Nanobody side chains at the surface of YigI

The binder covers a largely helical patch of YigI, a medium/long-chain acyl-CoA thioesterase from Enterobacterales. The patch mixes hydrophobic and charged side chains and extends into neighboring loops and strands. All structures and binding effects here are computed by a model, not measured.

Target sequence: MSATLLTPEAALQLVGEIFVYHMPFNRALGLELERYEKEYAQLAFNNQPTLVGNWAQSILHGGAIASALDVAAGLVCVGSTLTRHDSITEEELRQRLSRMGTIDLRVDYLRPGRGQRFTASSTLLRAGNKVAVARVELHNEEQVYIASATATYMVG

Starting nanobody sequence: QVQLQESGGGLVQAGGSLRLSCAASGSIGIILSDGWYRQAPGKLRELVAAILLSGFTMYADSVKGRFTISRDNAKNTVYLQMNSLKAEDTAVYYCNAYAKPDNQHYDYWGQGTQVTVSS

Folding the sequences together gives this model.
Amino acid sequence: MSATLLTPEAALQLVGEIFVYHMPFNRALGLELERYEKEYAQLAFNNQPTLVGNWAQSILHGGAIASALDVAAGLVCVGSTLTRHDSITEEELRQRLSRMGTIDLRVDYLRPGRGQRFTASSTLLRAGNKVAVARVELHNEEQVYIASATATYMVG
Amino acid sequence: QVQLQESGGGLVQAGGSLRLSCAASGSIGIILSDGWYRQAPGKLRELVAAILLSGFTMYADSVKGRFTISRDNAKNTVYLQMNSLKAEDTAVYYCNAYAKPDNQHYDYWGQGTQVTVSS
Repeated sequence: MSATLLTPEAALQLVGEIFVYHMPFNRALGLELERYEKEYAQLAFNNQPTLVGNWAQSILHGGAIASALDVAAGLVCVGSTLTRHDSITEEELRQRLSRMGTIDLRVDYLRPGRGQRFTASSTLLRAGNKVAVARVELHNEEQVYIASATATYMVG
Repeated sequence: QVQLQESGGGLVQAGGSLRLSCAASGSIGIILSDGWYRQAPGKLRELVAAILLSGFTMYADSVKGRFTISRDNAKNTVYLQMNSLKAEDTAVYYCNAYAKPDNQHYDYWGQGTQVTVSS
């Protein structure tokens, strides 16, 4: 049943749909998956009242920023790990996913989170057997650089 | 205004089968994930099955091999075929759809349909 072989592209599609569109917290953030590649991920989301920290100025809550960066980092760390080979079974992918998670996330808040739409992009910095490291950045629709993060993810 | 309506619940003997349906009314837009959840009295609501945008399916371990989720996109309807029912499957079953009908995402829930499995 779960012996179906997935290409790297299909594996990324499955992981992205699980992380972005199935997980309740990520649904609450309104995340959209824009790009998902072996060593790069890009999410976007619109501003909304539930994400605002400074309601008087519609500035994103720092927790919303950190959460979007964490999801983007997890996607690239998890995706790179699960696509190391030409194929993976669906069963192995799901089994390995259950053992992965964030170890550390360090966010630098550079500018207020103003804007109507935000993009969180992540790139893989290092992938080891047990730990992966990613860099993540958040920009608004005018390309204002709002936040940066480095994330460490358990992958093995 | 989007509404989800479950149907197909009821009383069935252990070993029997039921087919739940969930029809969406209104302009629901692109459906990113459909799912069935259940809640027994005094218990937390739990995922039973989901079907993702790409067609991948997910099942709770307790129902694998017995339940099948499917989707008819032309009818905006999601089904849960429940076979080999057990007493522990007794619960209220809720359908869920995560969709983008406009520029925002919405998480829709049905009102629930009772499934009771008698021994």

Numbering runs sequentially along each chain, without an antibody numbering scheme. Every swap is in the binder, within its binding loops CDR1, CDR2 and CDR3. Each step is made on the running best and compared with it, beginning with the starting nanobody.

Step 1. What does L53Q in CDR2 do? Prediction: It is expected to impair binding. Leucine and the more polar glutamine both only graze target E17. Nearby, binder L52 and F56 gain contact with target I18, and F56 with E90, while binder S54 loses target Q13 and F56 loses L6. These mixed changes offer no clear explanation.

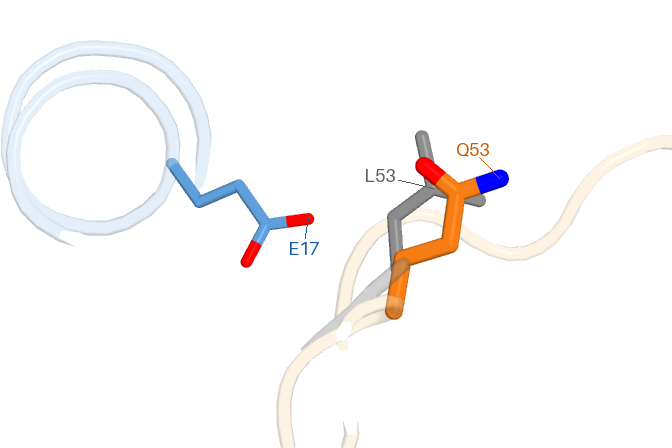
L53Q near target E17, with the old side chain gray, the new one orange and target residues blue. Dashes in these pictures mark polar contacts in a single prediction; the discussion ignores those that don't recur across predictions.

Step 2. How does F56M in CDR2 fare? Prediction: Modelled affinity falls. Phenylalanine rests against target L6 and L14, whereas methionine keeps only L14. A broad ring probably covers this hydrophobic spot better than a slim, flexible chain.

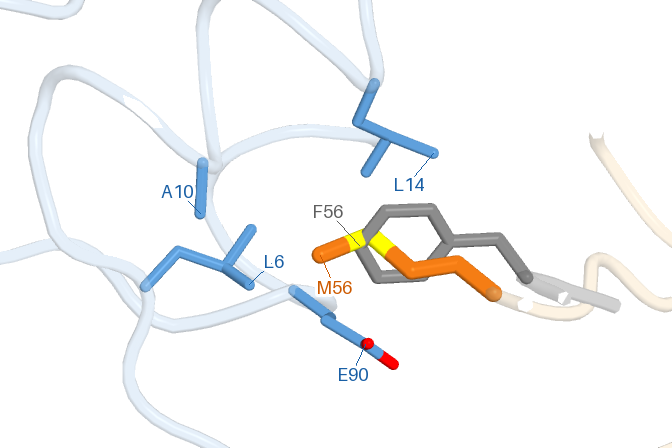
F56M with target L6, A10, L14 and E90.

Step 3. What follows from L32Y+L52N+S54E+F56S, across CDR1 and CDR2? Prediction: Computed affinity drops sharply, and the model cannot place the binder reliably. Previously, binder L52 and F56 lay against target E17, L6 and L14, S54 hydrogen-bonded to E17, and L32 met Y21. Losing hydrophobic bulk while putting an acid beside E17 could be costly, but no swap can be singled out.

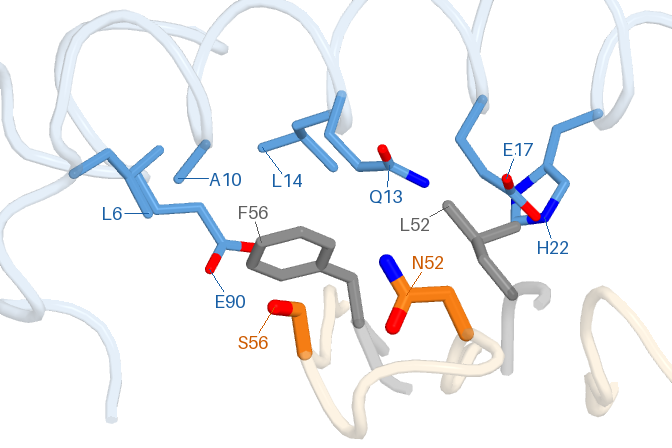
L52N and F56S with target residues including L6, L14 and E17.

Step 4. Does L32F in CDR1 make a difference? Prediction: Expected affinity is essentially unchanged. The ring leans on target Y21 as leucine did, suggesting that either hydrophobic shape serves. Elsewhere, binder F56 trades target L6 for E90, and binder K64 approaches the similarly charged target R94. The swap is not kept.

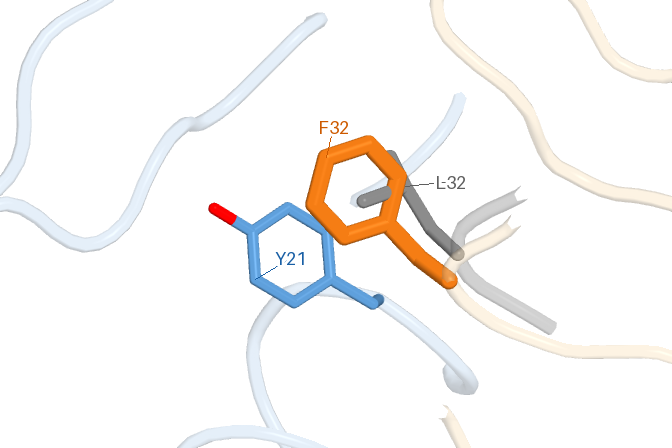
L32F beside target Y21.

Step 5. What comes of L52F+F56V+Q104S+D107E, in CDR2 and CDR3? Prediction: The set is predicted to impair binding severely, leaving no trustworthy docked structure. Valine offers less surface than the ring that covered target L6 and L14, which may matter. However, the swaps also alter residues that met target E17, R27 and, lightly, N46 to Q48, so the cause is unresolved.

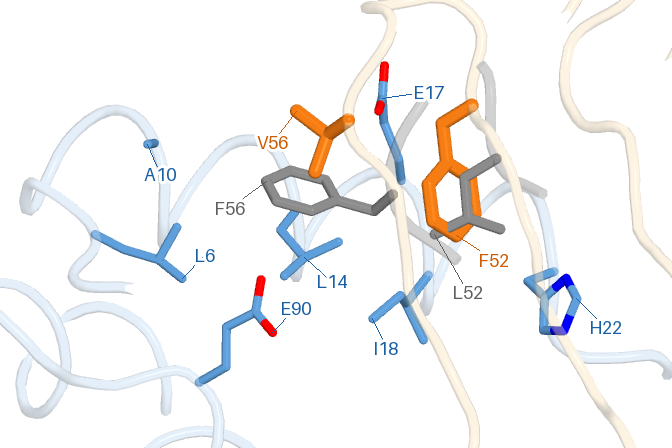
L52F and F56V with target residues including L14, E17, I18 and H22.

Step 6. What about D107E alone, in CDR3? Prediction: Modelled affinity holds steady. Both acids form a salt bridge with target R27, so the extra length seems tolerated when the charge remains. The running best retains aspartate.

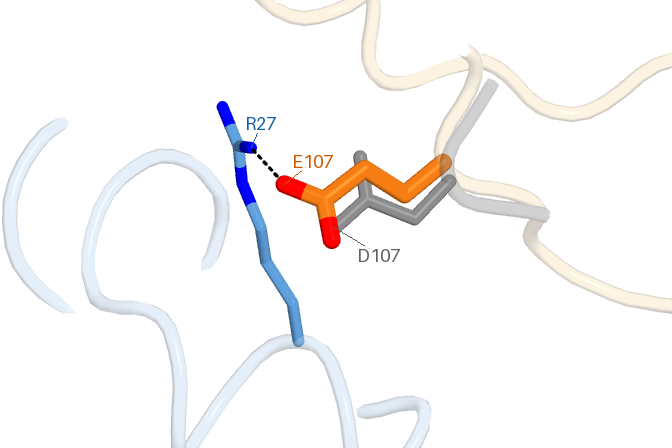
D107E beside target R27.

Step 7. How does Y98R in CDR3 affect binding? Prediction: Predicted affinity falls steeply. Tyrosine lies against target Y21 and R27 and hydrogen-bonds to the R27 backbone. Arginine keeps Y21 but forms a salt bridge with target E17, and the binder settles differently, with its S33 leaving R27 for E17 and H22. The new charge pair apparently cannot repay the loss of the original arrangement.

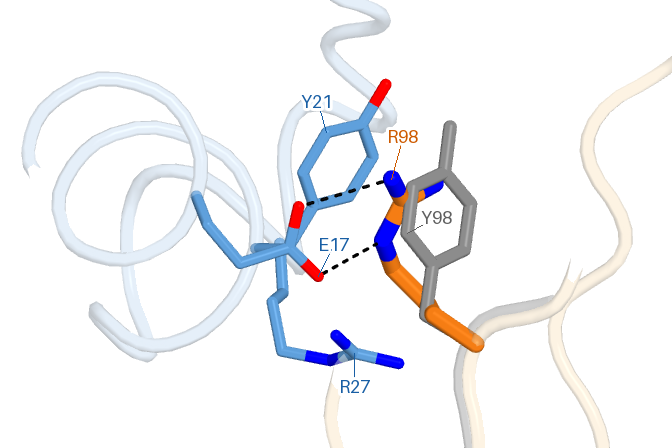
Y98R with target E17, Y21 and R27, the old binder overlaid on the new pose.

Step 8. What is the effect of H105N in CDR3? Prediction: It is predicted to improve binding and joins the running best. Histidine pressed against target E32, while the smaller asparagine only brushes Y21, L31 and E32. Binder F56 also gains target E90. The ring may have fitted awkwardly, though the contacts do not really explain the gain.

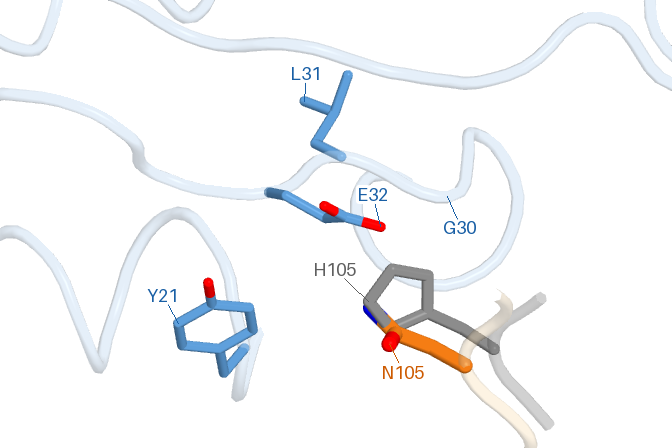
H105N with target Y21, G30, L31 and E32.

Step 9. What happens with S33E in CDR1? Prediction: Computed affinity rises, and the swap is carried forward. Serine hydrogen-bonded to target R27. Glutamate makes a salt bridge there and also reaches target H22, lying against it and forming a hydrogen bond, although framework L47 of the binder loses H22. Both the length and the negative charge appear to suit this site.

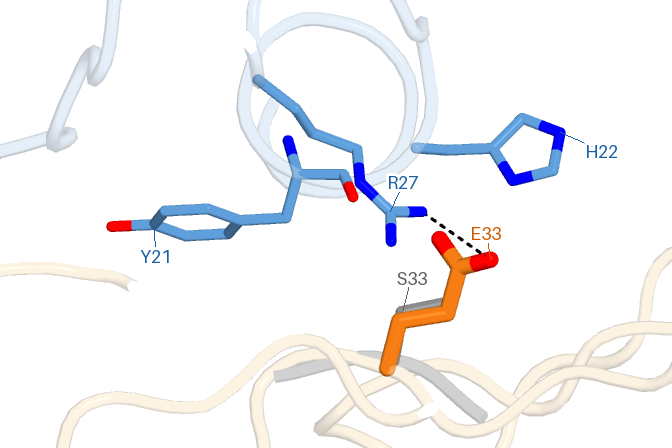
S33E with target Y21, H22 and R27.

Step 10. Where does K100V in CDR3 lead? Prediction: Expected affinity falls a long way, and the binder's placement becomes uncertain. Lysine formed a salt bridge with target E32, which short, uncharged valine cannot make. That pairing probably helps anchor the loop.

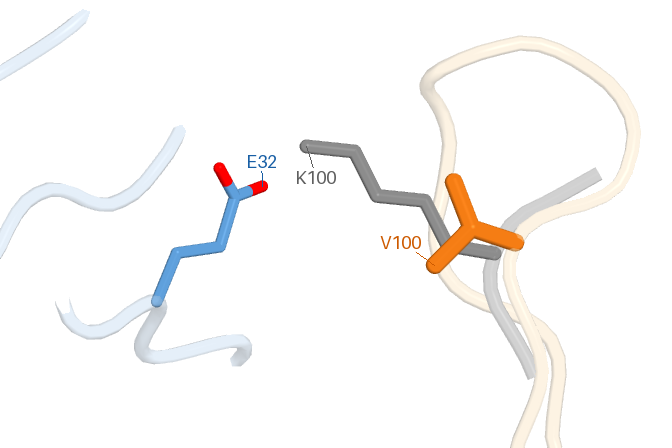
K100V near target E32, the variant overlaid on the earlier design's pose.

Step 11. How does L52Y in CDR2 compare? Prediction: The swap is predicted to impair binding. Leucine touches target E17 and H22. Tyrosine adds L14 and I18, and binder L47 regains H22, so broader contact is no guarantee of improvement. One possible cost is placing a polar hydroxyl near hydrophobic side chains.

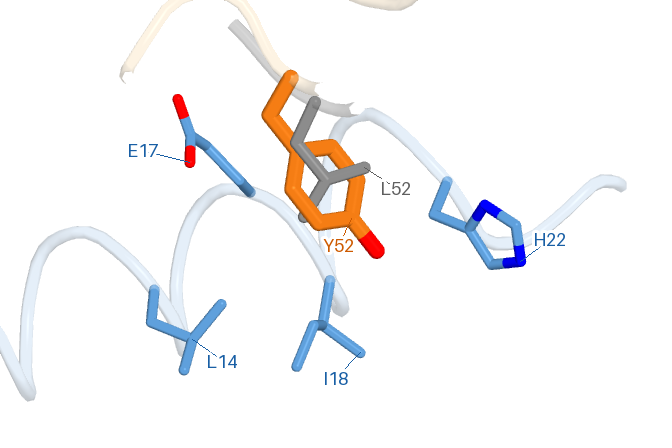
L52Y with target L14, E17, I18 and H22.

Step 12. What results from L32Y+L53Q+M58F+N105P, spanning all three loops? Prediction: Modelled affinity rises, and all four swaps enter the running best. Binder Y32 keeps target Y21, Q53 still skims E17, and F58 covers I18 and H22 as methionine did. Proline gives up the hydrogen bond that N105 had by now formed with the target L31 backbone, and nestles against G30 and E32. Binder Q104 gains a hydrogen bond to target N46, and F56 gains R94 while losing L6. A stiffer CDR3 or fuller packing might help, but the credit belongs to the set, especially as L53Q alone was unfavorable earlier.

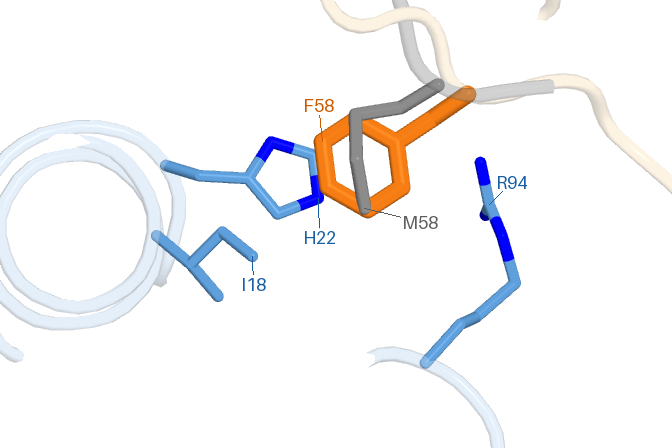
M58F with target I18, H22 and R94.

Step 13. What does F56Y in CDR2 bring? Prediction: Computed affinity stays about level. Tyrosine preserves contact with target L14 and E90 but loses R94, as does the backbone of binder T57. Binder K100 also nears the positive target R117. Keeping an aromatic ring may be enough here, and phenylalanine stays.

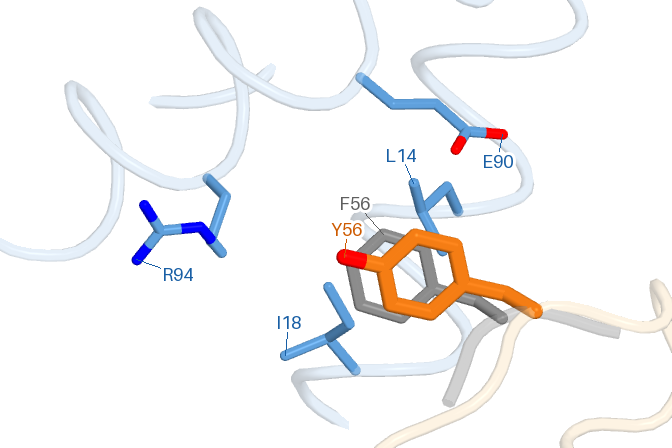
F56Y with target L14, I18, E90 and R94.

Step 14. Does T57V in CDR2 change matters? Prediction: There is no appreciable change in predicted affinity. The hydrogen bond to target R94 comes from the binder's backbone and survives the swap, so the threonine hydroxyl seems dispensable. The running best is unchanged.

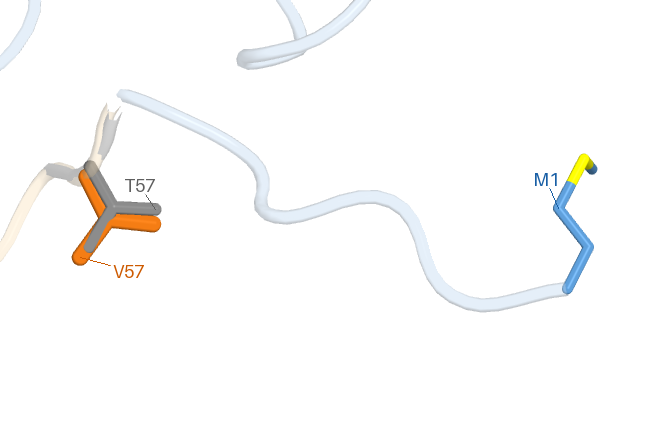
T57V with target M1.

Step 15. How does S54E+Y98Q+K100H+D107Y, in CDR2 and CDR3, turn out? Prediction: It is expected to impair binding greatly, and no dependable binding mode emerges. The replaced residues supplied hydrogen bonds to target E17, a ring against Y21 and R27, and salt bridges to E32 and R27. Disturbing them together plausibly undoes the polar network, though their shares cannot be separated.

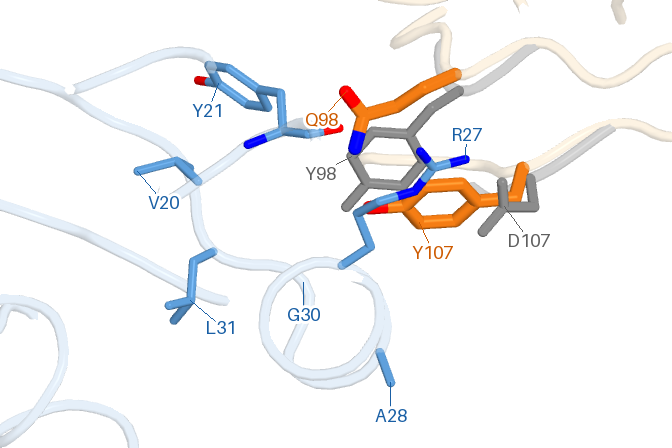
Y98Q and D107Y with target residues including Y21 and R27, the variant overlaid on the earlier design's pose.

Step 16. What does Y32V+F56W+F58Y+Y98H do across the three loops? Prediction: Modelled affinity declines sharply. Binder V32 still meets target Y21, and W56 spreads onto I18 and H22 while losing R94. Binder Y58 loses target I18, and H98 lacks the hydrogen bond to the R27 backbone. The K100 salt bridge to target E32 and the Q104 bond to N46 also vanish. These polar losses may outweigh tryptophan's added coverage, but no single swap is isolated.

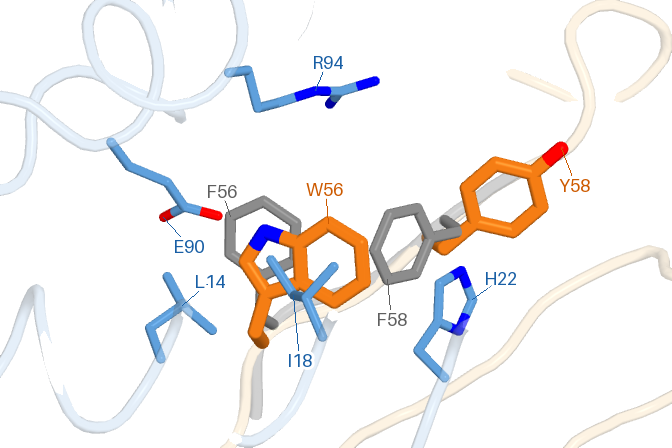
F56W and F58Y with target L14, I18, H22, E90 and R94.

Step 17. What is the outcome of L52F in CDR2? Prediction: Expected affinity remains much the same, and leucine stays. Phenylalanine extends from target E17 to L14, I18 and H22, the same residues tyrosine reached in step 11. Allowing for the changed background, this suggests that tyrosine's hydroxyl was more troublesome than its ring.

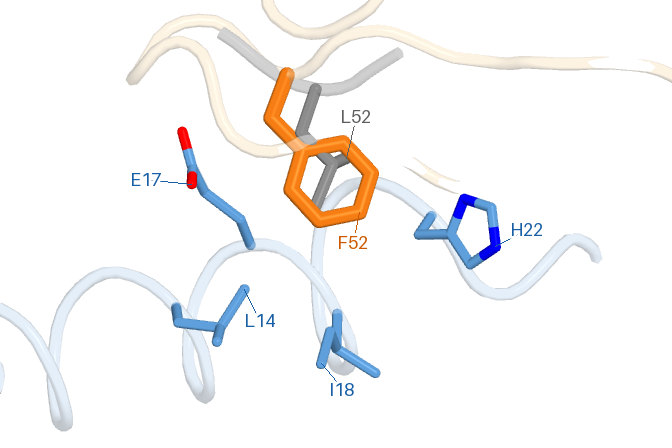
L52F with target L14, E17, I18 and H22.

The best design overall comes from step 12 and differs from the start by L32Y+S33E+L53Q+M58F+H105P. It is predicted to bind far better, with a confidently modelled interface.

Final sequence: QVQLQESGGGLVQAGGSLRLSCAASGSIGIIYEDGWYRQAPGKLRELVAAILQSGFTFYADSVKGRFTISRDNAKNTVYLQMNSLKAEDTAVYYCNAYAKPDNQPYDYWGQGTQVTVSS

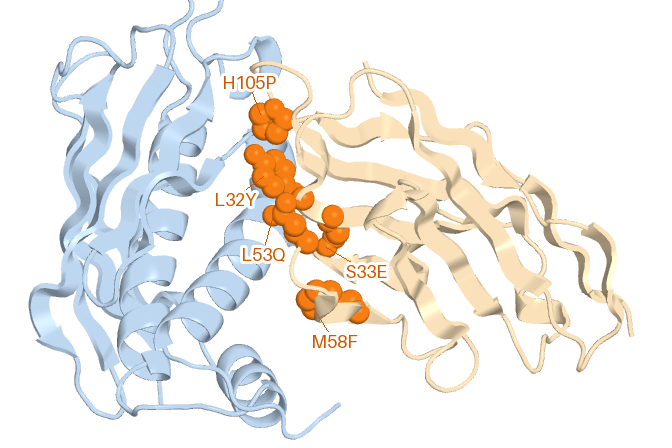
The final complex, with the target pale blue, the binder pale orange and side chains that differ from the start as orange spheres.

For this target, the predictions favor complementary charges around an aromatic center. Target R27 is best met by glutamate at binder 33, which also reaches H22, and either acid at binder 107, with binder N96 adding a hydrogen bond. Tyrosine at binder 98 covers target Y21 and bonds to the R27 backbone, while lysine at binder 100 pairs with target E32.

Along the helices, the predictions favor leucine or an aromatic at binder 32, leucine or phenylalanine at 52, and phenylalanine or tyrosine at 56, against target L14. Serine at binder 54 supplies hydrogen bonds to target E17, though it was never varied alone. Binder 57 works through its backbone and accepts threonine or valine. Binder F58, over target I18 and H22, and P105, against target G30 and E32, are supported only as part of a combination, while asparagine at 105 is favored over histidine on its own.

The swaps to avoid, by these predictions, are above all arginine at binder 98 and valine at 100, followed by methionine at 56, tyrosine at 52 and L53Q in isolation. Extra contact alone is a poor guide, and combinations that disturb several polar anchors fare badly.